# Fitting a nanobody to a DUF2283 protein

How can a binder cover greasy side chains without stranding the charged ones beside them? That is the problem posed by a DUF2283 domain-containing protein from Rhodoferax sp., whose strands and loops mix hydrophobic and acidic residues at this site. Every structure and every change in binding described here comes from computation, not experiment.

Target sequence: MNIAYDKATDSLYIHLGDCASVASDEVTDGVVLDFDASGTLVGLDVQQAGQRVDVNNLAVQSNYAEQDDILHLRMSDKPITREVSRDWNTHIGYAADGTIVEIVLLDAKRMHRSRMVSGSHHA

Starting nanobody: EVQLVESGGGLVQPGGSLRLSCAASGRDFSIYAMGWFRQAPGKGRELVASIFWSVGTTYYPDSVEGRFTISRDNAKRMVYLQMNSLRAEDTAVYYCAALIKFPGEPLRQYWGQGTQVTVSS

Here is the predicted structure of the unmutated complex.
Amino acid sequence: MNIAYDKATDSLYIHLGDCASVASDEVTDGVVLDFDASGTLVGLDVQQAGQRVDVNNLAVQSNYAEQDDILHLRMSDKPITREVSRDWNTHIGYAADGTIVEIVLLDAKRMHRSRMVSGSHHA
Amino acid sequence: EVQLVESGGGLVQPGGSLRLSCAASGRDFSIYAMGWFRQAPGKGRELVASIFWSVGTTYYPDSVEGRFTISRDNAKRMVYLQMNSLRAEDTAVYYCAALIKFPGEPLRQYWGQGTQVTVSS
Repeated sequence: MNIAYDKATDSLYIHLGDCASVASDEVTDGVVLDFDASGTLVGLDVQQAGQRVDVNNLAVQSNYAEQDDILHLRMSDKPITREVSRDWNTHIGYAADGTIVEIVLLDAKRMHRSRMVSGSHHA
Repeated sequence: EVQLVESGGGLVQPGGSLRLSCAASGRDFSIYAMGWFRQAPGKGRELVASIFWSVGTTYYPDSVEGRFTISRDNAKRMVYLQMNSLRAEDTAVYYCAALIKFPGEPLRQYWGQGTQVTVSS
């Protein structure tokens, strides 16, 4: 897992796989999942990251439970007050101040979202 | 260890109602989310409802929205599925699922054994 923050665009990108992205799914405002041709998750893009994570104290903790194919990304210890879930496979928890506390992805290596249009953007 | 035990399945006529229950039992765990899945013969398992445990956010696919309602009892560690206006295509084994956190361990997914729901005249 590689994490890249681009200060000029205020974009945080989390590299999760090596294959080229061919599809994207914006699961909530400013959080985009990228998938390769087989439907495997290869990246996560947080747009306007200064508003959504603490970029000055960025310490993304990741845990991959291989047995259950669960990726758990933790970005904050703040209490979760709001959750966005489009289905069982994607959960995003937000603090009261609107920052992302955690992202939980089930079927992380085989995840694909057919409802999102190809509105991908560059990090 | 966590066990999920479903109950409330059975035979019902079209247009009828059933209420499923699922209890999460065990020690020293917290619930992140719970949900209900169903699997008809020869088909894959599909989500029919989920609930985020801390704030109660729910999700339903289009096929059941407006007919099924998920709810929870935090103190009893139970989740419920109220199924109304049942149709023959709702016939399936219904499984409870949970995302569970033990202290110091990664998040894990658990499944119940399933309860049969049959909608038939």

Numbering runs sequentially along each chain, not by an antibody scheme. All mutations are in the nanobody, and each variant is built on and compared with the best design so far, the incumbent.

## 1. S54E and V55F

In CDR2, Ser54 grazes target Ile80, and Val55 rests against target Thr81 and Glu83. What do S54E and V55F do there?

The prediction is about level, so the incumbent stays. Glu54 finds no lasting partner, while Phe55 meets target Ile80 and Thr81, apparently just trading one contact for another.

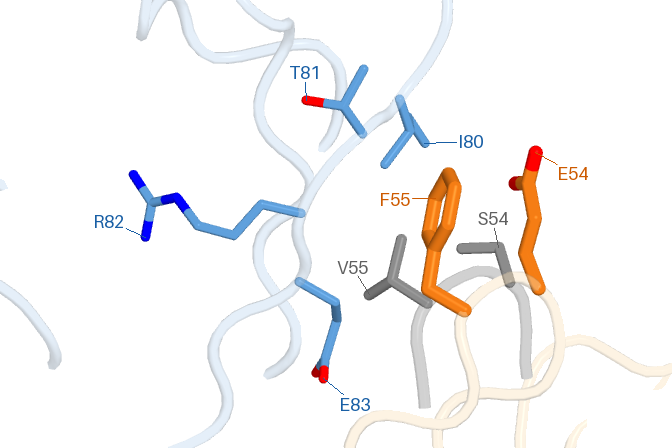
V55F and S54E near target Ile80, Thr81 and Glu83, with old side chains gray, new ones orange and target residues blue. Dashes in these pictures mark polar contacts in a single prediction; some don't hold up in repeat predictions, and the text doesn't count them.

## 2. G35R and T57S

Gly35 in CDR1 brushes target Trp88, and Thr57 in CDR2 brushes target Glu83. How do G35R and T57S fare?

The variant comes out far behind in the prediction and is dropped, with no reliable placement on the target. Arginine may overcrowd the space beside the target's tryptophan, though the pair cannot be separated.

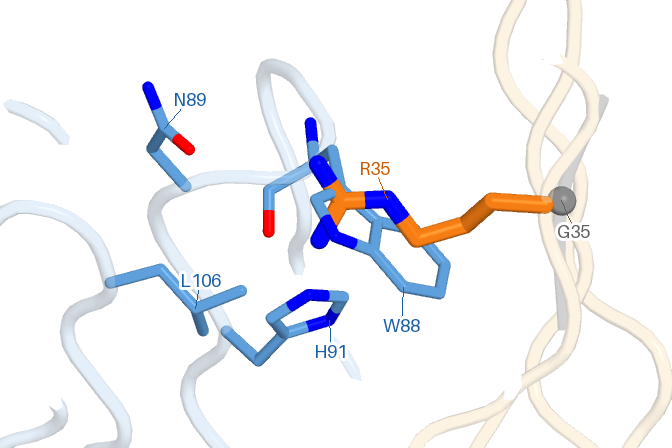
G35R, laid onto the incumbent's pose, near target Trp88 and His91.

## 3. F52A and A97E

Phe52 in CDR2 lies against target Glu83, and Ala97 in CDR3 against target Trp88. What follows from F52A and A97E?

The predicted effect is strongly negative, and neither is kept. No trustworthy complex emerges. Burying a carboxylate beside a tryptophan is probably costly, and alanine may leave a hollow at 52.

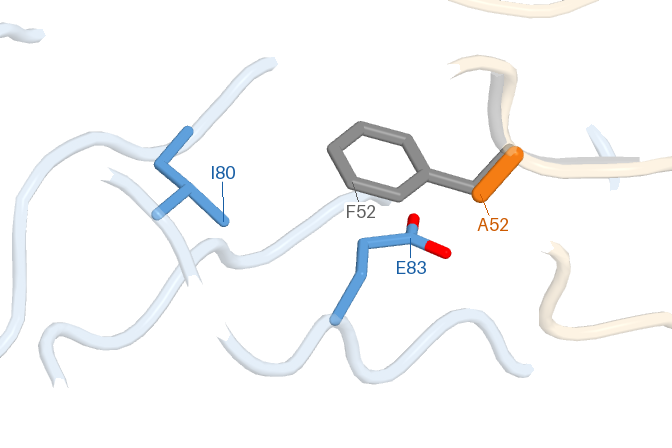
F52A, laid onto the incumbent's pose, near target Ile80 and Glu83.

## 4. A33L and R108D

Ala33 in CDR1 contacts target Trp88, and Arg108 in CDR3 forms a salt bridge with target Asp68. What happens with A33L and R108D?

Predicted binding hardly moves, and the incumbent remains. Leu33 touches target Trp88 and His91, while Asp108 sits against the like-charged target Asp68. Either the salt bridge matters little or the added packing offsets its loss.

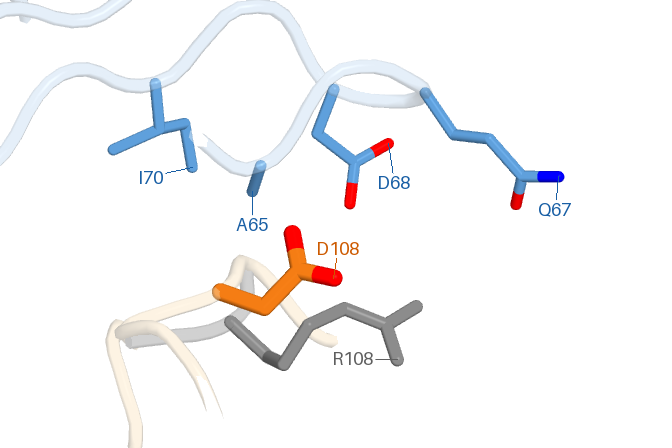
R108D near target Gln67, Asp68 and Ile70.

## 5. L99R and L107W

In CDR3, Leu99 nestles against target Trp88 and Leu106, and Leu107 against target Val104. How does the site respond to L99R and L107W?

This variant is expected to be a much weaker binder and is discarded. Its position on the target is uncertain, but charge and extra bulk could each disrupt this hydrophobic patch.

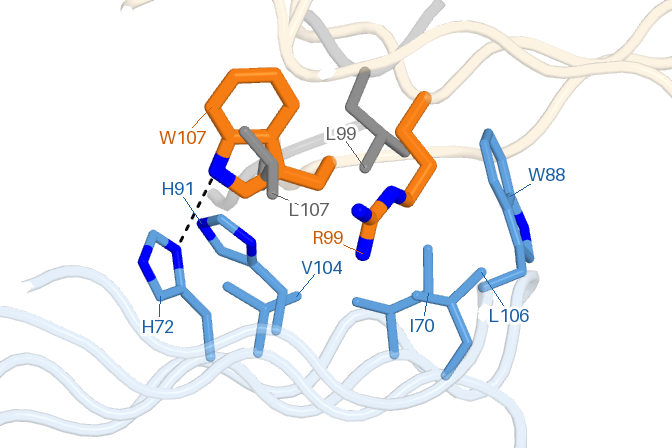
L99R and L107W near target Trp88, Val104 and Leu106.

## 6. F52L and V55L

Phe52 and Val55 of CDR2 both touch target Glu83, and Val55 also touches target Thr81. What comes of F52L and V55L?

The pair comes out ahead in the prediction and enters the incumbent. Leu52 contacts target Glu83, Ser85 and His91, and Leu55 stretches along target Ile80 through Glu83. Binder Thr57 settles against target Glu83, though binder Tyr32 loses its hydrogen bond to target Glu102. Together, the leucines seem to follow the strand more closely.

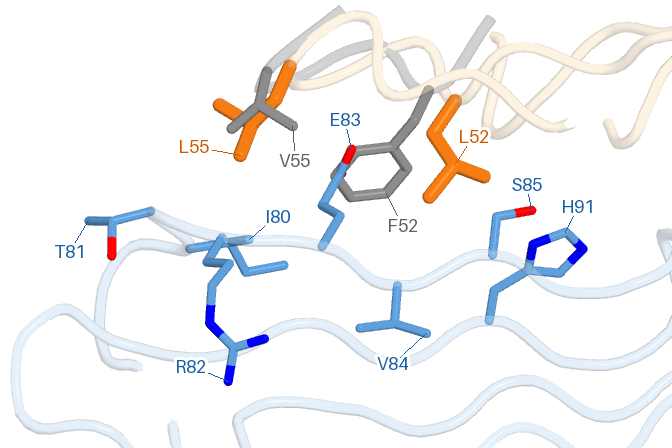
F52L and V55L along target Ile80 to Ser85, with target His91.

## 7. Y32K, L55Y and T57S

Tyr32 in CDR1 covers target His91 and Val104. In CDR2, Leu55 lines target Ile80 through Glu83, and Thr57 hydrogen-bonds to target Glu83. Where do Y32K, L55Y and T57S lead?

The variant falls behind in the prediction and is set aside. Lys32 forms salt bridges with target Glu83 and Glu102, and Tyr55 hydrogen-bonds to the backbone of target Thr81. But the pose shifts, Ser57 loses steady contact, and binder Leu107 leaves target Ile70. The new polar bonds apparently fail to repay the lost packing.

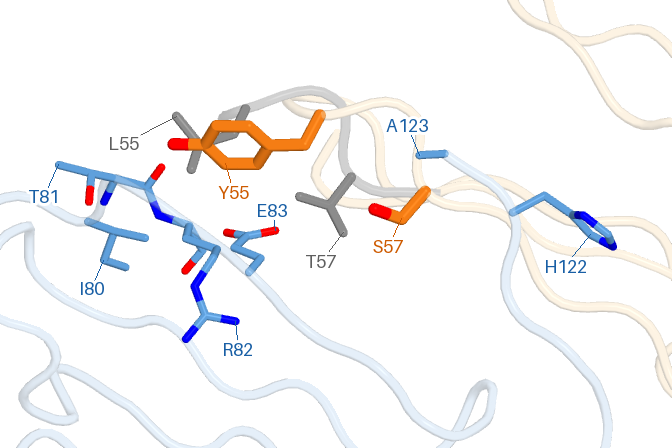
L55Y and T57S near target Thr81, Arg82 and Glu83.

## 8. S50M, L99K and R108S

Ser50 in CDR2 and Leu99 in CDR3 flank target Trp88, and Leu99 also meets target Leu106. Arg108 in CDR3 now only skims target Gln67, Asp68 and Ile70. What do S50M, L99K and R108S bring?

Their predicted effect is sharply negative, and none is retained. No dependable pose is found. Crowding or charge around the target's tryptophan is a plausible cause.

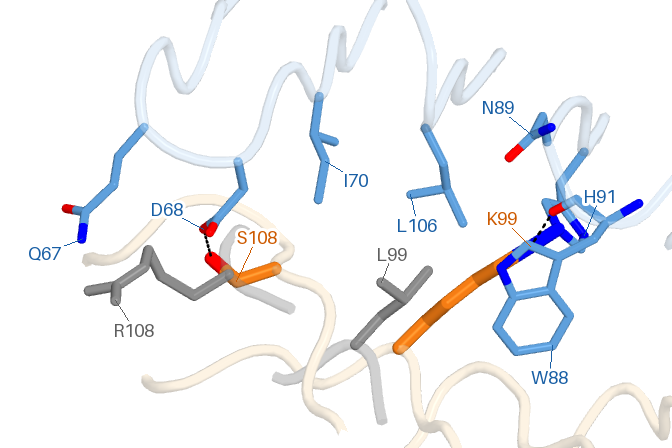
L99K and R108S near target Asp68, Trp88 and Leu106.

## 9. A97W and L107W

In CDR3, Ala97 adjoins target Trp88, and Leu107 now lies against target Ile70, His72 and Val104. What is the effect of A97W and L107W?

Much weaker binding is expected, so the incumbent stands. The variant cannot be docked with confidence, perhaps because one or both indole rings lack room.

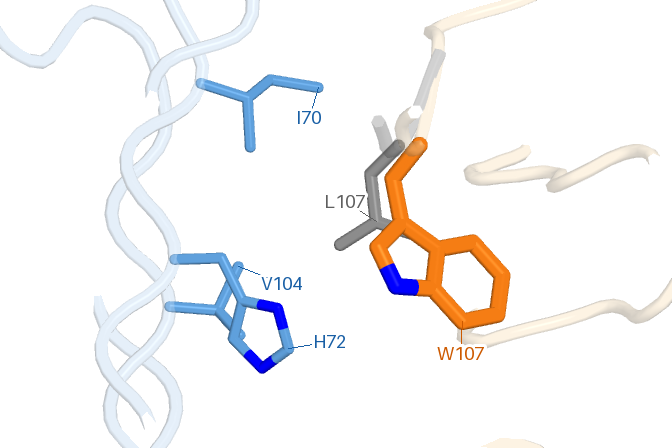
L107W near target Ile70, His72 and Val104.

## 10. L52Y and L107Q

Leu52 in CDR2 meets target Glu83, Ser85 and His91, while Leu107 in CDR3 meets target Ile70, His72 and Val104. How do L52Y and L107Q compare?

They come out far behind in the prediction and are dropped, leaving no credible complex to inspect. Tyrosine may fit poorly at 52, and glutamine's amide probably suits the hydrophobic patch less than leucine does.

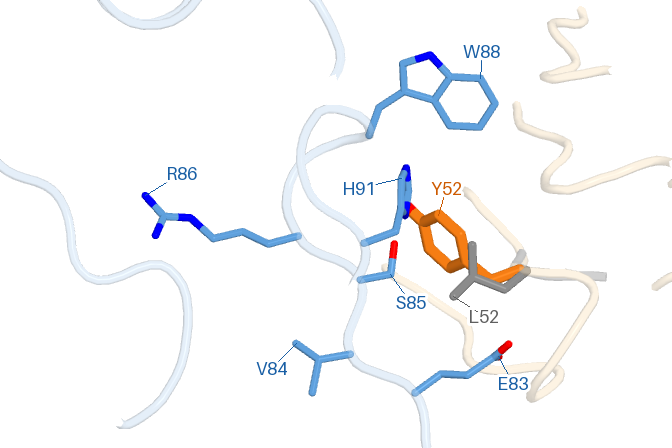
L52Y, laid onto the incumbent's pose, near target Glu83, Ser85 and His91.

## 11. A98D, L99A and L107P

In CDR3, Ala98 grazes target Trp88, Leu99 contacts target Trp88 and Leu106, and Leu107 covers target Ile70, His72 and Val104. What results from A98D, L99A and L107P?

The predicted effect is heavily negative, and the variant is rejected. Its binding mode is unresolved. Lost hydrophobic surface, a buried charge or a proline kink could each contribute.

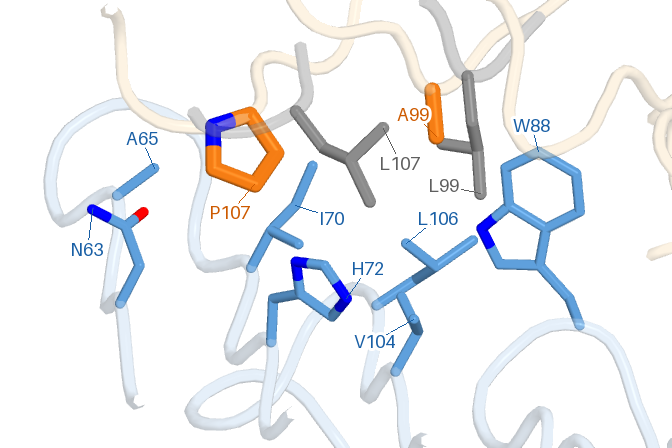
L107P and L99A near target Ile70, Trp88, Val104 and Leu106.

## 12. S54N and P106L

Ser54 in CDR2 lightly touches target Glu83, and Pro106 in CDR3 rests on target Ala65. What changes with S54N and P106L?

The variant is expected to be a stronger binder and becomes the incumbent. Asn54 only skims target Ile80 and Glu83, while the binder's new Leu106 contacts target Asn63 as well as Ala65. Added packing or a loop freed of proline might help, but neither mutation is tested alone.

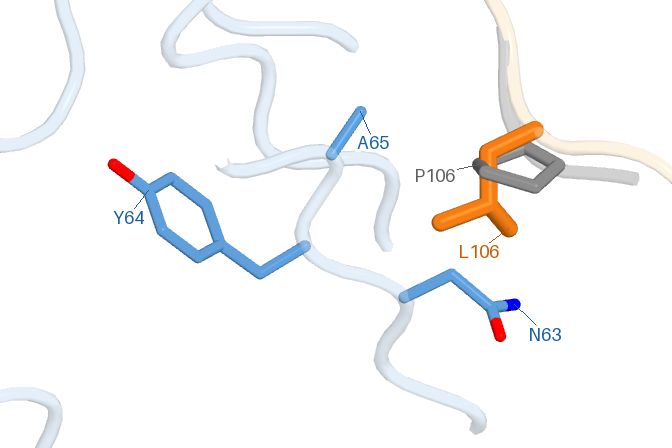
P106L near target Asn63, Tyr64 and Ala65.

## 13. Y32I and L52M

Tyr32 in CDR1 lies over target His91 and Val104, and Leu52 in CDR2 touches target Glu83, Ser85 and His91. How do Y32I and L52M turn out?

The prediction puts them behind, and both are discarded. Met52 keeps leucine's partners, but Ile32 scarcely reaches target Val104, and binder Gln109 loses its packing against target Asp68. The missing aromatic ring is a reasonable suspect.

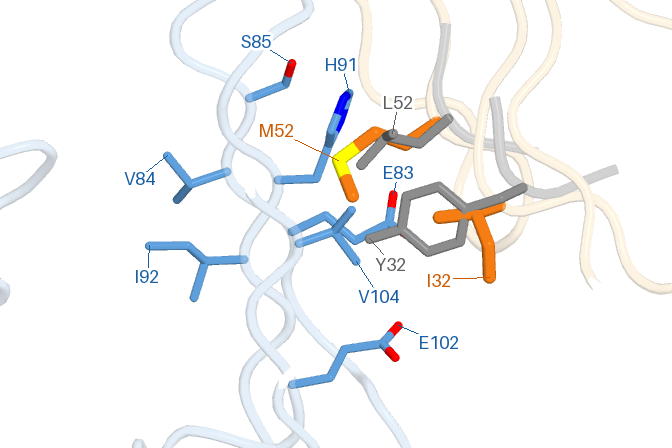
L52M and Y32I near target Glu83, His91 and Val104.

## 14. L99M and R108P

In CDR3, Leu99 sits against target Trp88 and Leu106, and Arg108 brushes target Gln67, Asp68 and Ile70. What do L99M and R108P do?

A far weaker binder is predicted, with no convincing pose, so the incumbent holds. Methionine is a mild change, which casts suspicion on proline distorting the backbone. Yet every variant replacing Leu99 has fared badly, so its shape may matter too.

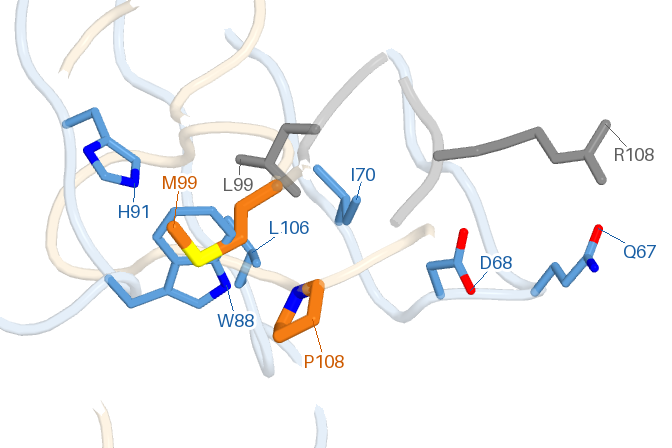
L99M and R108P, laid onto the incumbent's pose, near target Asp68, Trp88 and Leu106.

## 15. T57S, F102H and L106G

Thr57 in CDR2 hydrogen-bonds to target Glu83. In CDR3, Phe102 has no steady partner, and binder Leu106 contacts target Asn63 and Ala65. What follows from T57S, F102H and L106G?

The predicted effect is positive, and all three join the incumbent. Ser57 hydrogen-bonds to the backbone of target Glu83, His102 stays unengaged, and Gly106 only grazes leucine's former partners. Elsewhere, binder Leu55 gains a backbone hydrogen bond with target Glu83, Leu52 trades target Ser85 for Val84, and Tyr32 regains its bond to target Glu102.

CDR2 may be seating better, and bulk at 106 looks dispensable. T57S also appeared in variants 2 and 7, which lost, so it is no guarantee by itself.

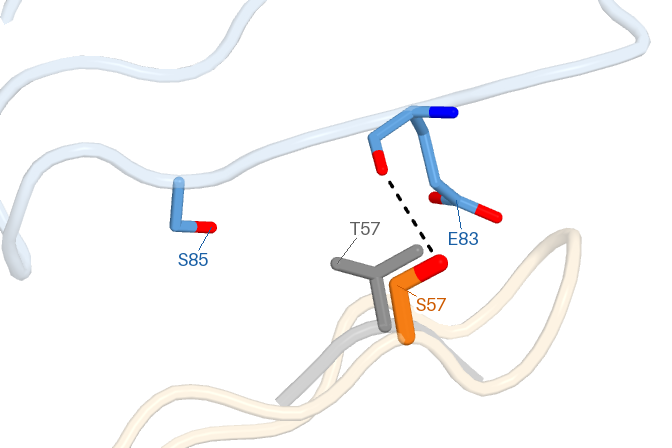
T57S near target Glu83 and Ser85.

## 16. L52E and Q109D

Leu52 in CDR2 touches target Glu83, Val84 and His91, while Gln109 in CDR3 hydrogen-bonds to target Trp88 and, through backbone, to target Asp68. How do L52E and Q109D fare?

Weaker binding is expected, and neither is kept. Glu52 hydrogen-bonds to target His91 but lies against target Glu83. Asp109 keeps the backbone bond, loses the bond to target Trp88 and brings its charge near target Asp68. Repulsion between acids probably contributes.

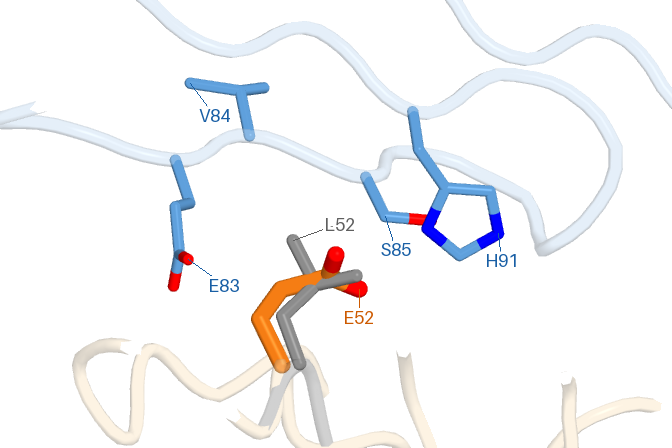
L52E near target Glu83, Val84 and His91.

## 17. Y59T and G106R

Tyr59 in CDR2 spans target Ser85, Arg86 and Asp87, and Gly106 in CDR3 skims target Asn63 and Ala65. What comes of Y59T and G106R?

The variant comes out behind in the prediction and is dropped. Thr59 just grazes target Ser85, and Arg106 engages no more than glycine did. Binder Ser57 loses its bond to the target backbone, and binder Lys101 approaches the like-charged target Arg74. Losing the tyrosine's broad coverage may explain part of the decline.

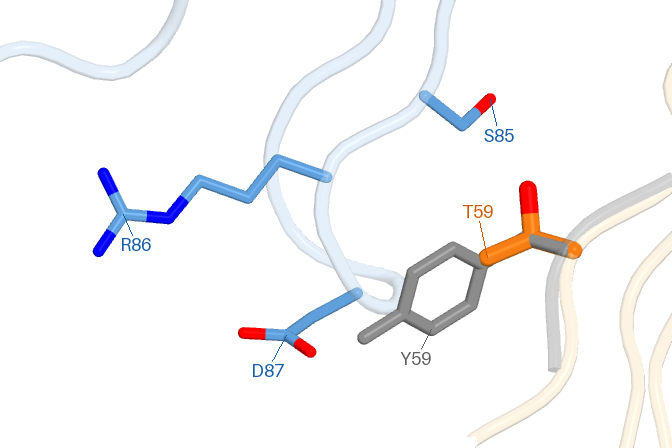
Y59T near target Ser85, Arg86 and Asp87.

## What this target wants

The best design overall is variant 15, carrying F52L, S54N, V55L, T57S, F102H and P106G relative to the start. It comes out far ahead of the starting nanobody in the prediction, with a confidently modelled interface.

Final sequence: EVQLVESGGGLVQPGGSLRLSCAASGRDFSIYAMGWFRQAPGKGRELVASILWNLGSTYYPDSVEGRFTISRDNAKRMVYLQMNSLRAEDTAVYYCAALIKHPGEGLRQYWGQGTQVTVSS

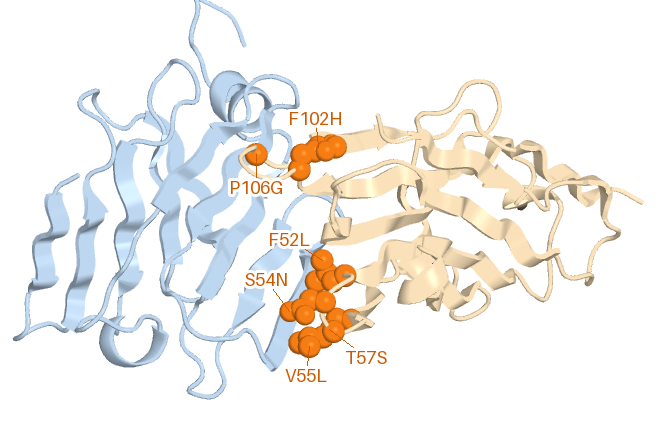
The final complex, with the target pale blue, the binder pale orange and side chains that differ from the start as orange spheres.

The predictions favor a snug, uncharged pocket for target Trp88, built from binder Ala33, framework Phe37 and Leu47, Ser50, Ala97 and Leu99, with a hydrogen bond from Gln109. They also favor leucine at binder position 107, against target Ile70 and Val104.

Along the target strand around Glu83, the preferred designs have leucines at binder positions 52 and 55 and a small hydroxyl side chain at 57. Binder tyrosines at 32 and 59 supply broad coverage, the first over target His91 and Val104 and the second over target Ser85 to Asp87. Binder positions 54, 102 and 106 make little contact in the final design, and the salt bridge from binder Arg108 to target Asp68 may be negotiable.

Because the mutations came in groups, these preferences are inferences. Taken together, the predictions argue against charge or much added bulk at binder positions 35, 50, 97 and 99, against replacing Leu107, against acids at 52 and 109, and against giving up close packing for new salt bridges.